The target is a glutathione S-transferase from the fungal order Helotiales.

Target sequence: MAGIAGLLVDPNYGFVILAASSSLVLNVVHTMNTGKYRKEAEVAYPACYAPSSRTDIEAVRFNSAQRAHANFTEHLTPFITALLVSGLKFPVASASMGAVWSVSRFFYMRGYSQALKAEGKGRYAGGLGIGHTLVELILIGTTAYTGLGLALGW

Starting binder, an 88-residue minibinder: GARALYDALADSARRTLRAALDDDDLDSDDDKLRGTMLAGPTGFFYILLLYIASIMAPGEGDEDADEDFDRDMAEIIELLIEIARKHA

The site is a helical surface, largely hydrophobic around Phe15, Val25, Val29 and Phe106, with a charged edge at Lys36, Lys39, Glu40 and Arg110. The binder's second and third helices face it. All structures and outcomes here are computed, and none is confirmed by experiment.

Each step mutates the parent sequence, the best design so far, and only improvements carry forward. Binder residues are spelled out (arginine 34), while three-letter names (Phe15) belong to the target.

## Step 1: position 34

Arginine 34, in the second helix, grazes Asn12 and Phe15. What does arginine 34 to tyrosine do?

Prediction: The ranking holds steady. Tyrosine rests against Phe15, apparently adding little.

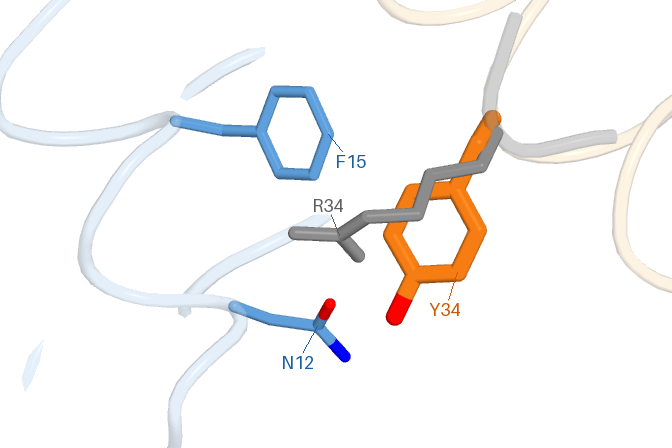
Arginine 34 to tyrosine beside Asn12 and Phe15, with the old side chain gray, the new orange and target residues blue. In every panel, a dashed line is a polar contact in that particular model; only those that persist from model to model count as bonds in the text.

## Step 2: position 44

Phenylalanine 44 lies against Ser22, Ser102, Val103 and Phe106. How does phenylalanine 44 to isoleucine fare?

Prediction: It ranks about level. Isoleucine meets Ala99 and Val103, suggesting that a smaller hydrophobic group can serve.

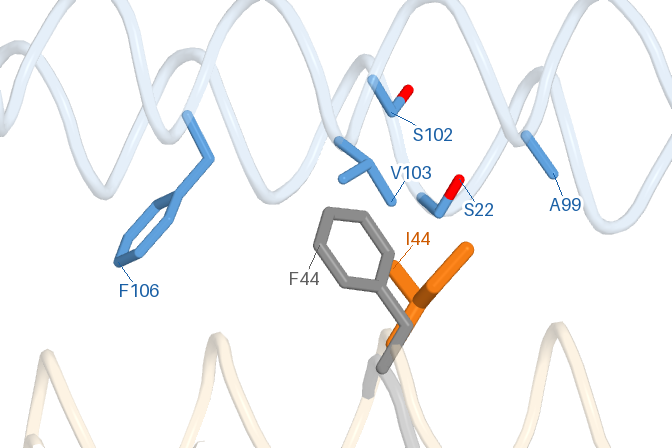
Phenylalanine 44 to isoleucine near Ala99, Val103 and Phe106.

## Step 3: positions 45 and 70

Phenylalanine 45 covers Ser21, Ser22 and Val25, while aspartate 70, in the third helix, forms a salt bridge with Arg110. What about phenylalanine 45 to leucine with aspartate 70 to phenylalanine?

Prediction: The design is predicted to bind far more weakly. Leucine loses Ser21, and the new ring touches Arg110 without balancing its charge. Either mutation could be responsible.

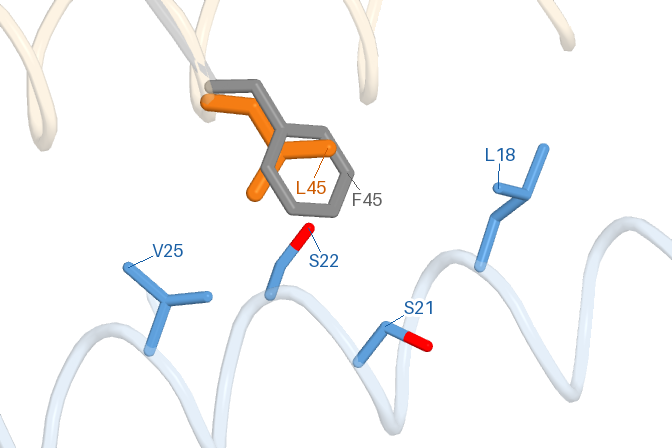
Phenylalanine 45 to leucine near Ser21, Ser22 and Val25.

## Step 4: positions 45 and 47

Near that same phenylalanine, isoleucine 47 touches Phe106. What follows from phenylalanine 45 to histidine with isoleucine 47 to tyrosine?

Prediction: The pair underperforms in silico. Histidine hydrogen-bonds to Ser21 and the Ser22 backbone but leaves Val25. Tyrosine keeps Phe106 while phenylalanine 44 loses it, so crowding may contribute.

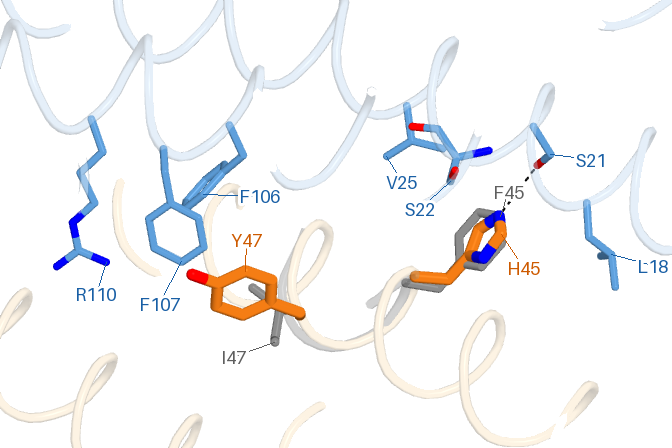
Phenylalanine 45 to histidine and isoleucine 47 to tyrosine near Ser21, Ser22 and Phe106.

## Step 5: positions 51 and 66

Tyrosine 51 contacts Val29, Phe106, Met109 and Arg110 and hydrogen-bonds to Asn33. Aspartate 66 pairs with Lys36 and Arg110. How do tyrosine 51 to asparagine and aspartate 66 to valine compare?

Prediction: Together they rank lower. Asparagine only brushes the target and valine makes no lasting contact, so lost ring packing, lost salt bridges or both may explain the drop.

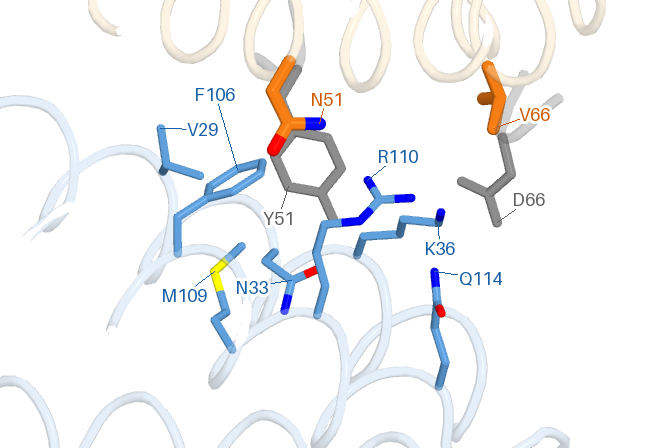
Tyrosine 51 to asparagine and aspartate 66 to valine near Asn33, Lys36 and Arg110.

## Step 6: position 66

What happens when that salt-bridging residue changes alone, aspartate 66 to tyrosine?

Prediction: Modelled binding is essentially unchanged. Tyrosine hydrogen-bonds to Lys36 and Tyr37, perhaps compensating for the salt bridges.

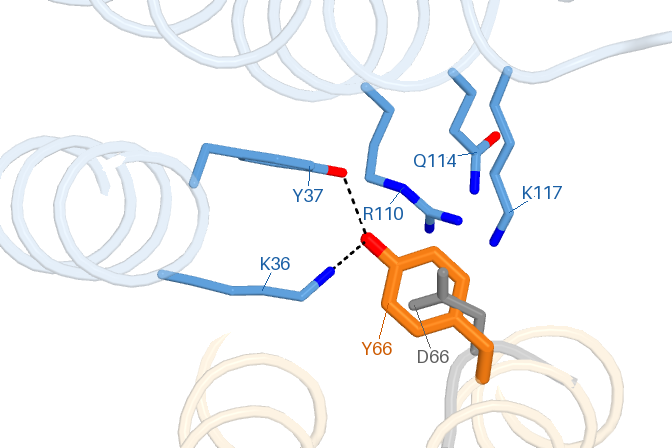
Aspartate 66 to tyrosine near Lys36, Tyr37 and Arg110.

## Step 7: positions 44 and 51

The binder's rings at 44 and 51 both touch Phe106. What comes of phenylalanine 44 to asparagine with tyrosine 51 to histidine?

Prediction: This variant is predicted to bind more weakly. Asparagine disengages, and histidine hydrogen-bonds to Arg110 but loses Asn33 and Met109. Reduced hydrophobic coverage is a likely cause.

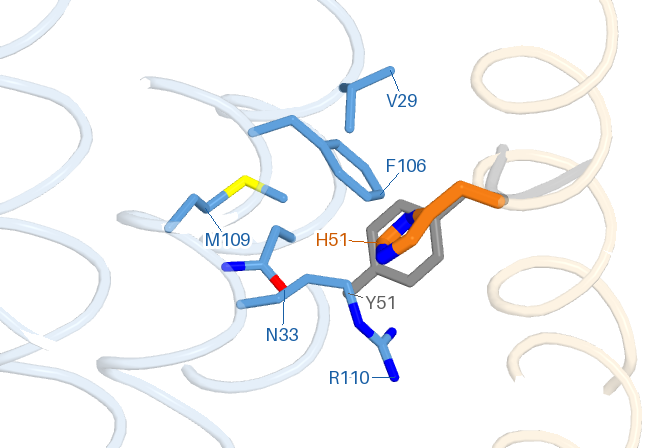
Tyrosine 51 to histidine near Asn33, Phe106 and Arg110.

## Step 8: position 12

Serine 12, in the first helix, has no stable target contact. Does serine 12 to glutamine matter?

Prediction: The ranking hardly moves, and glutamine also stays clear of the target.

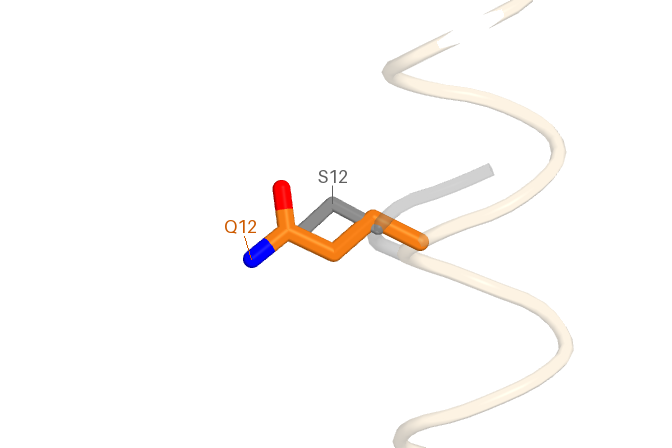
Serine 12 to glutamine, with no target residue nearby.

## Step 9: positions 40 and 58

Glycine 40 and proline 58 sit in the second helix without engaging the target. What do glycine 40 to alanine and proline 58 to aspartate bring?

Prediction: The pair outperforms in silico and becomes the parent sequence. Direct contacts hardly explain this: alanine makes none, and aspartate approaches the like-charged Glu40, although methionine 73 gains Phe106. Replacing glycine and proline may steady the helix.

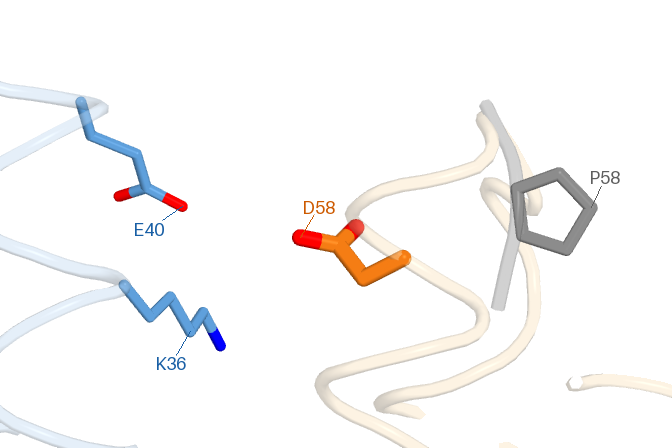
Proline 58 to aspartate near Lys36 and Glu40, with the old binder overlaid on the new pose.

## Step 10: positions 35 and 48

Glycine 35 lacks a target partner, while leucine 48 nestles among Val25, Leu26, Val29 and Phe106. How about glycine 35 to alanine with leucine 48 to glutamine?

Prediction: The design ranks higher, and both mutations are kept. Glutamine leaves Phe106, retains the other three and hydrogen-bonds to the backbone of Ser22 and Leu26. Alanine makes no contact but may favor the helix, so the credit is unresolved.

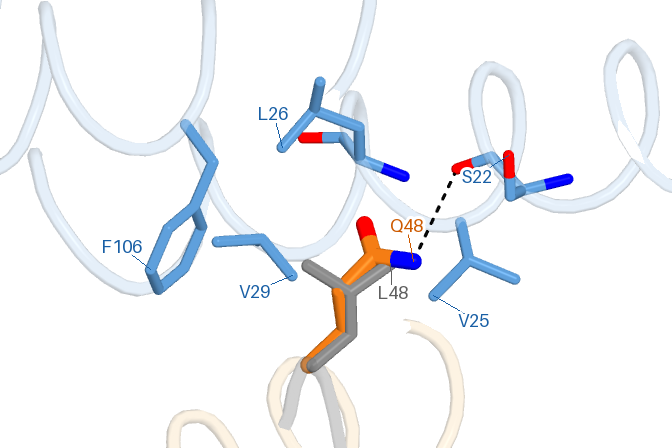
Leucine 48 to glutamine near Ser22, Val25, Leu26 and Val29.

## Step 11: positions 38 and 52

Leucine 38 touches Phe15, and isoleucine 52 touches Val29 and Met32. What results from leucine 38 to tryptophan with isoleucine 52 to phenylalanine?

Prediction: Weaker binding is expected. Tryptophan adds Leu18, while phenylalanine trades Val29 for Val28. One or both rings may be too bulky to fit well.

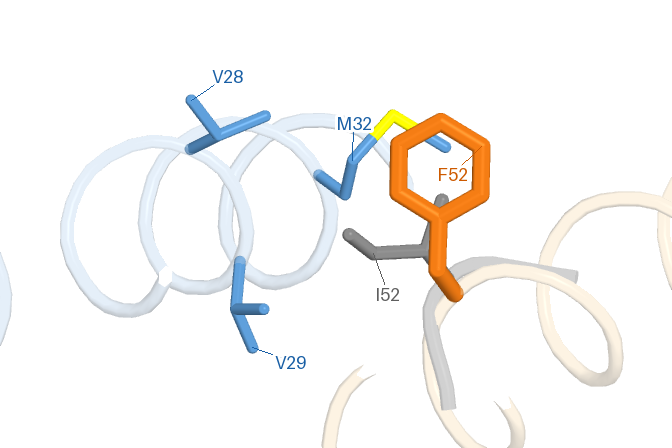
Isoleucine 52 to phenylalanine near Val28, Val29 and Met32.

## Step 12: positions 2 and 84

Two alanines near the binder's ends lie outside the interface. Do alanine 2 to phenylalanine and alanine 84 to valine shift anything?

Prediction: The result is roughly a tie, with neither new side chain reaching the target.

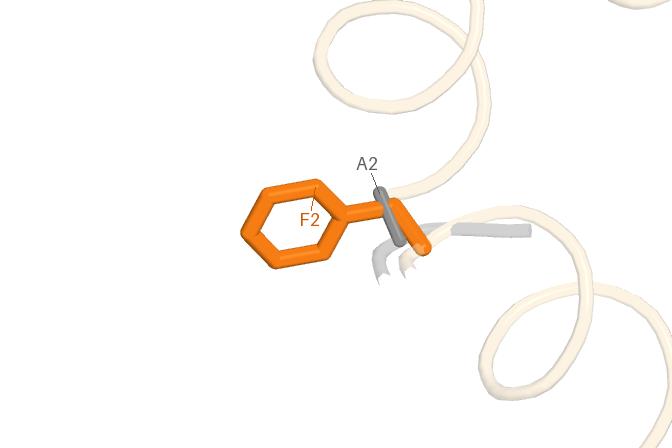
Alanine 2 to phenylalanine, with no target residue nearby.

## Step 13: position 41

Proline 41, within the second helix, just skims Leu18. What does proline 41 to phenylalanine do?

Prediction: The mutant is predicted to bind more tightly and becomes the parent sequence. The ring settles among Phe15, Leu18, Ala19, Ala95 and Ala99. Covering this hydrophobic patch and removing a helical proline may both help.

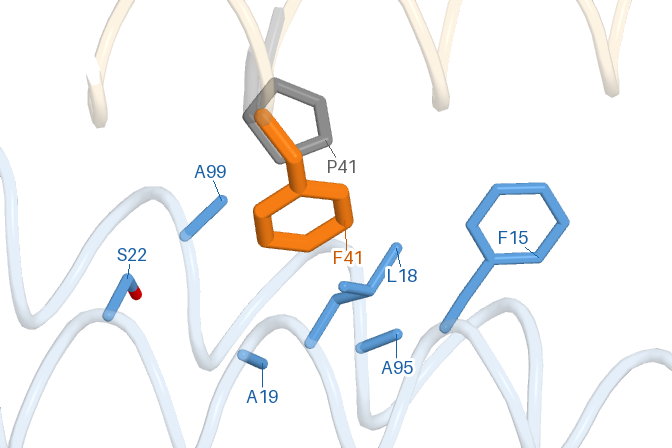
Proline 41 to phenylalanine near Phe15, Leu18, Ala19, Ala95 and Ala99.

## Step 14: positions 45 and 58

Phenylalanine 45 still covers Ser21, Ser22 and Val25, and aspartate 58 neighbors Glu40. How do phenylalanine 45 to histidine and aspartate 58 to lysine fare?

Prediction: They rank about even with the parent sequence. Histidine exchanges Val25 for a hydrogen bond to Ser21. Lysine pairs with Glu40 but approaches the positive Lys36, so gains and losses may cancel.

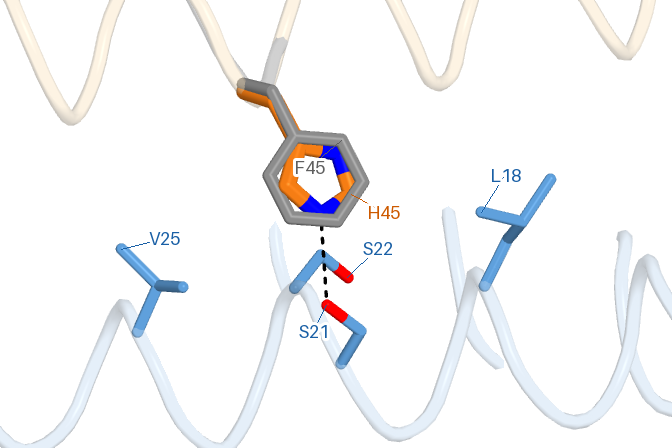
Phenylalanine 45 to histidine near Ser21, Ser22 and Val25.

## Step 15: positions 84 and 87

These third-helix positions have no target partners. What about alanine 84 to valine with histidine 87 to arginine?

Prediction: Little changes in silico, probably because both remain outside the interface.

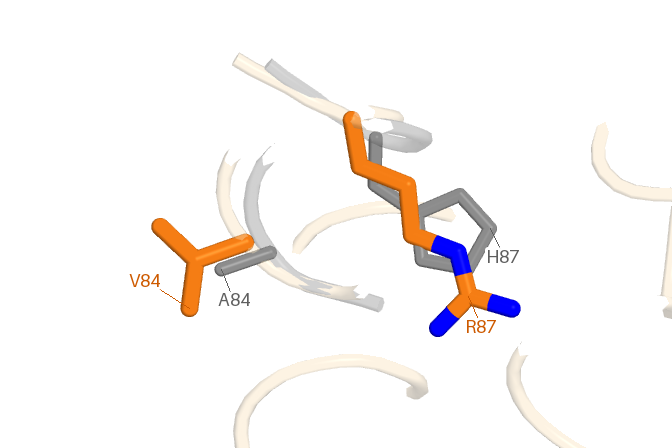
Alanine 84 to valine and histidine 87 to arginine, with no target residue nearby.

## Step 16: positions 26 and 45

The binder's leucine 26 occupies a loop off the interface, while phenylalanine 45 retains its three partners. What follows from leucine 26 to aspartate with phenylalanine 45 to histidine?

Prediction: The ranking stays much the same. Aspartate finds no partner, and histidine again bonds to Ser21. This tolerance points toward tyrosine 47 as the liability in step 4, though the parent sequence differs.

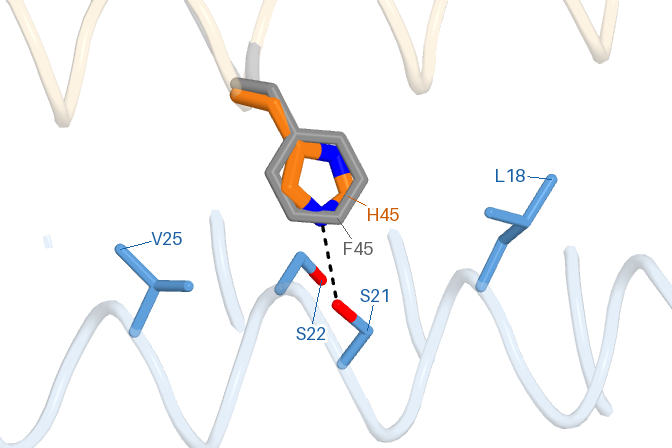
Phenylalanine 45 to histidine beside Leu18, Ser21, Ser22 and Val25.

## Step 17: positions 41 and 48

Phenylalanine 41 covers the patch around Leu18, and glutamine 48 bonds to the target's backbone. What do phenylalanine 41 to glutamine and glutamine 48 to leucine do?

Prediction: The design ranks about the same, so the parent sequence stands. Glutamine 41 hydrogen-bonds to Ser22 and the Leu18 backbone, while leucine regains Phe106. The two positions may be trading polar and hydrophobic roles.

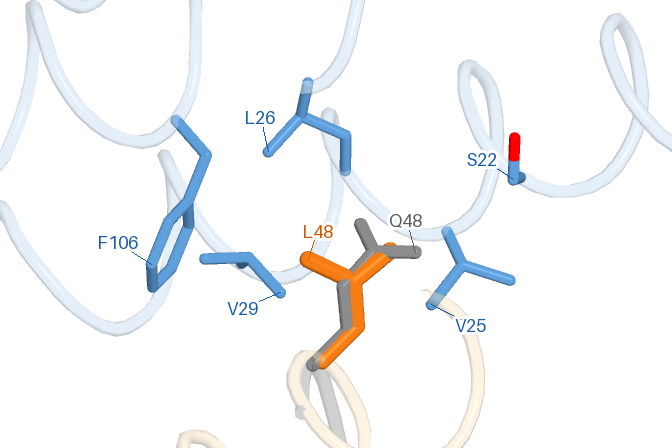
Glutamine 48 to leucine near Ser22, Val25, Leu26, Val29 and Phe106.

## What the target wants

The best design comes from step 13 and ranks far higher than the start. It carries glycine 35 to alanine, glycine 40 to alanine, proline 41 to phenylalanine, leucine 48 to glutamine and proline 58 to aspartate.

Final sequence: GARALYDALADSARRTLRAALDDDDLDSDDDKLRATMLAAFTGFFYIQLLYIASIMADGEGDEDADEDFDRDMAEIIELLIEIARKHA

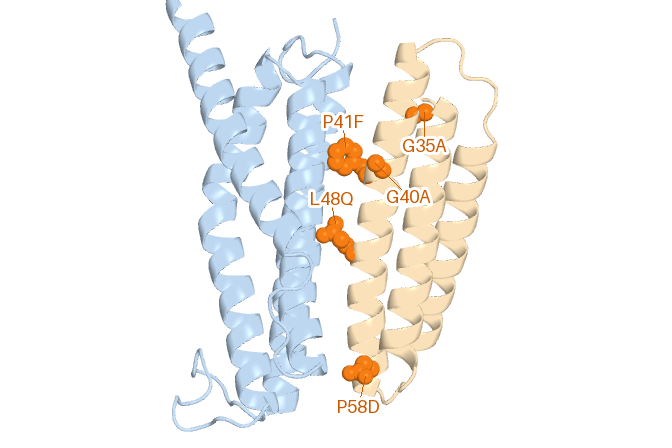
The final complex, with the target pale blue, the binder pale orange and mutated side chains as orange spheres.

The predictions favor a second helix with fewer glycines and prolines, laid along the target's hydrophobic face. In the confidently modelled interface, phenylalanine 41 covers the Leu18 patch, a hydrophobic residue at 44 meets Val103, and tyrosine 51 spans Asn33 and Phe106. Glutamine 48 adds backbone hydrogen bonds, although glutamine 41 with leucine 48 does about as well. Position 45 accepts phenylalanine or histidine. At the charged edge, aspartate 70 pairs with Arg110, while position 66 takes aspartate or tyrosine.

The warnings all come from paired mutations, so individual blame is uncertain. The predictions disfavor smaller polar residues at 44 and 51, larger rings at 38, 47 and 52, and especially leucine 45 combined with phenylalanine in place of aspartate 70.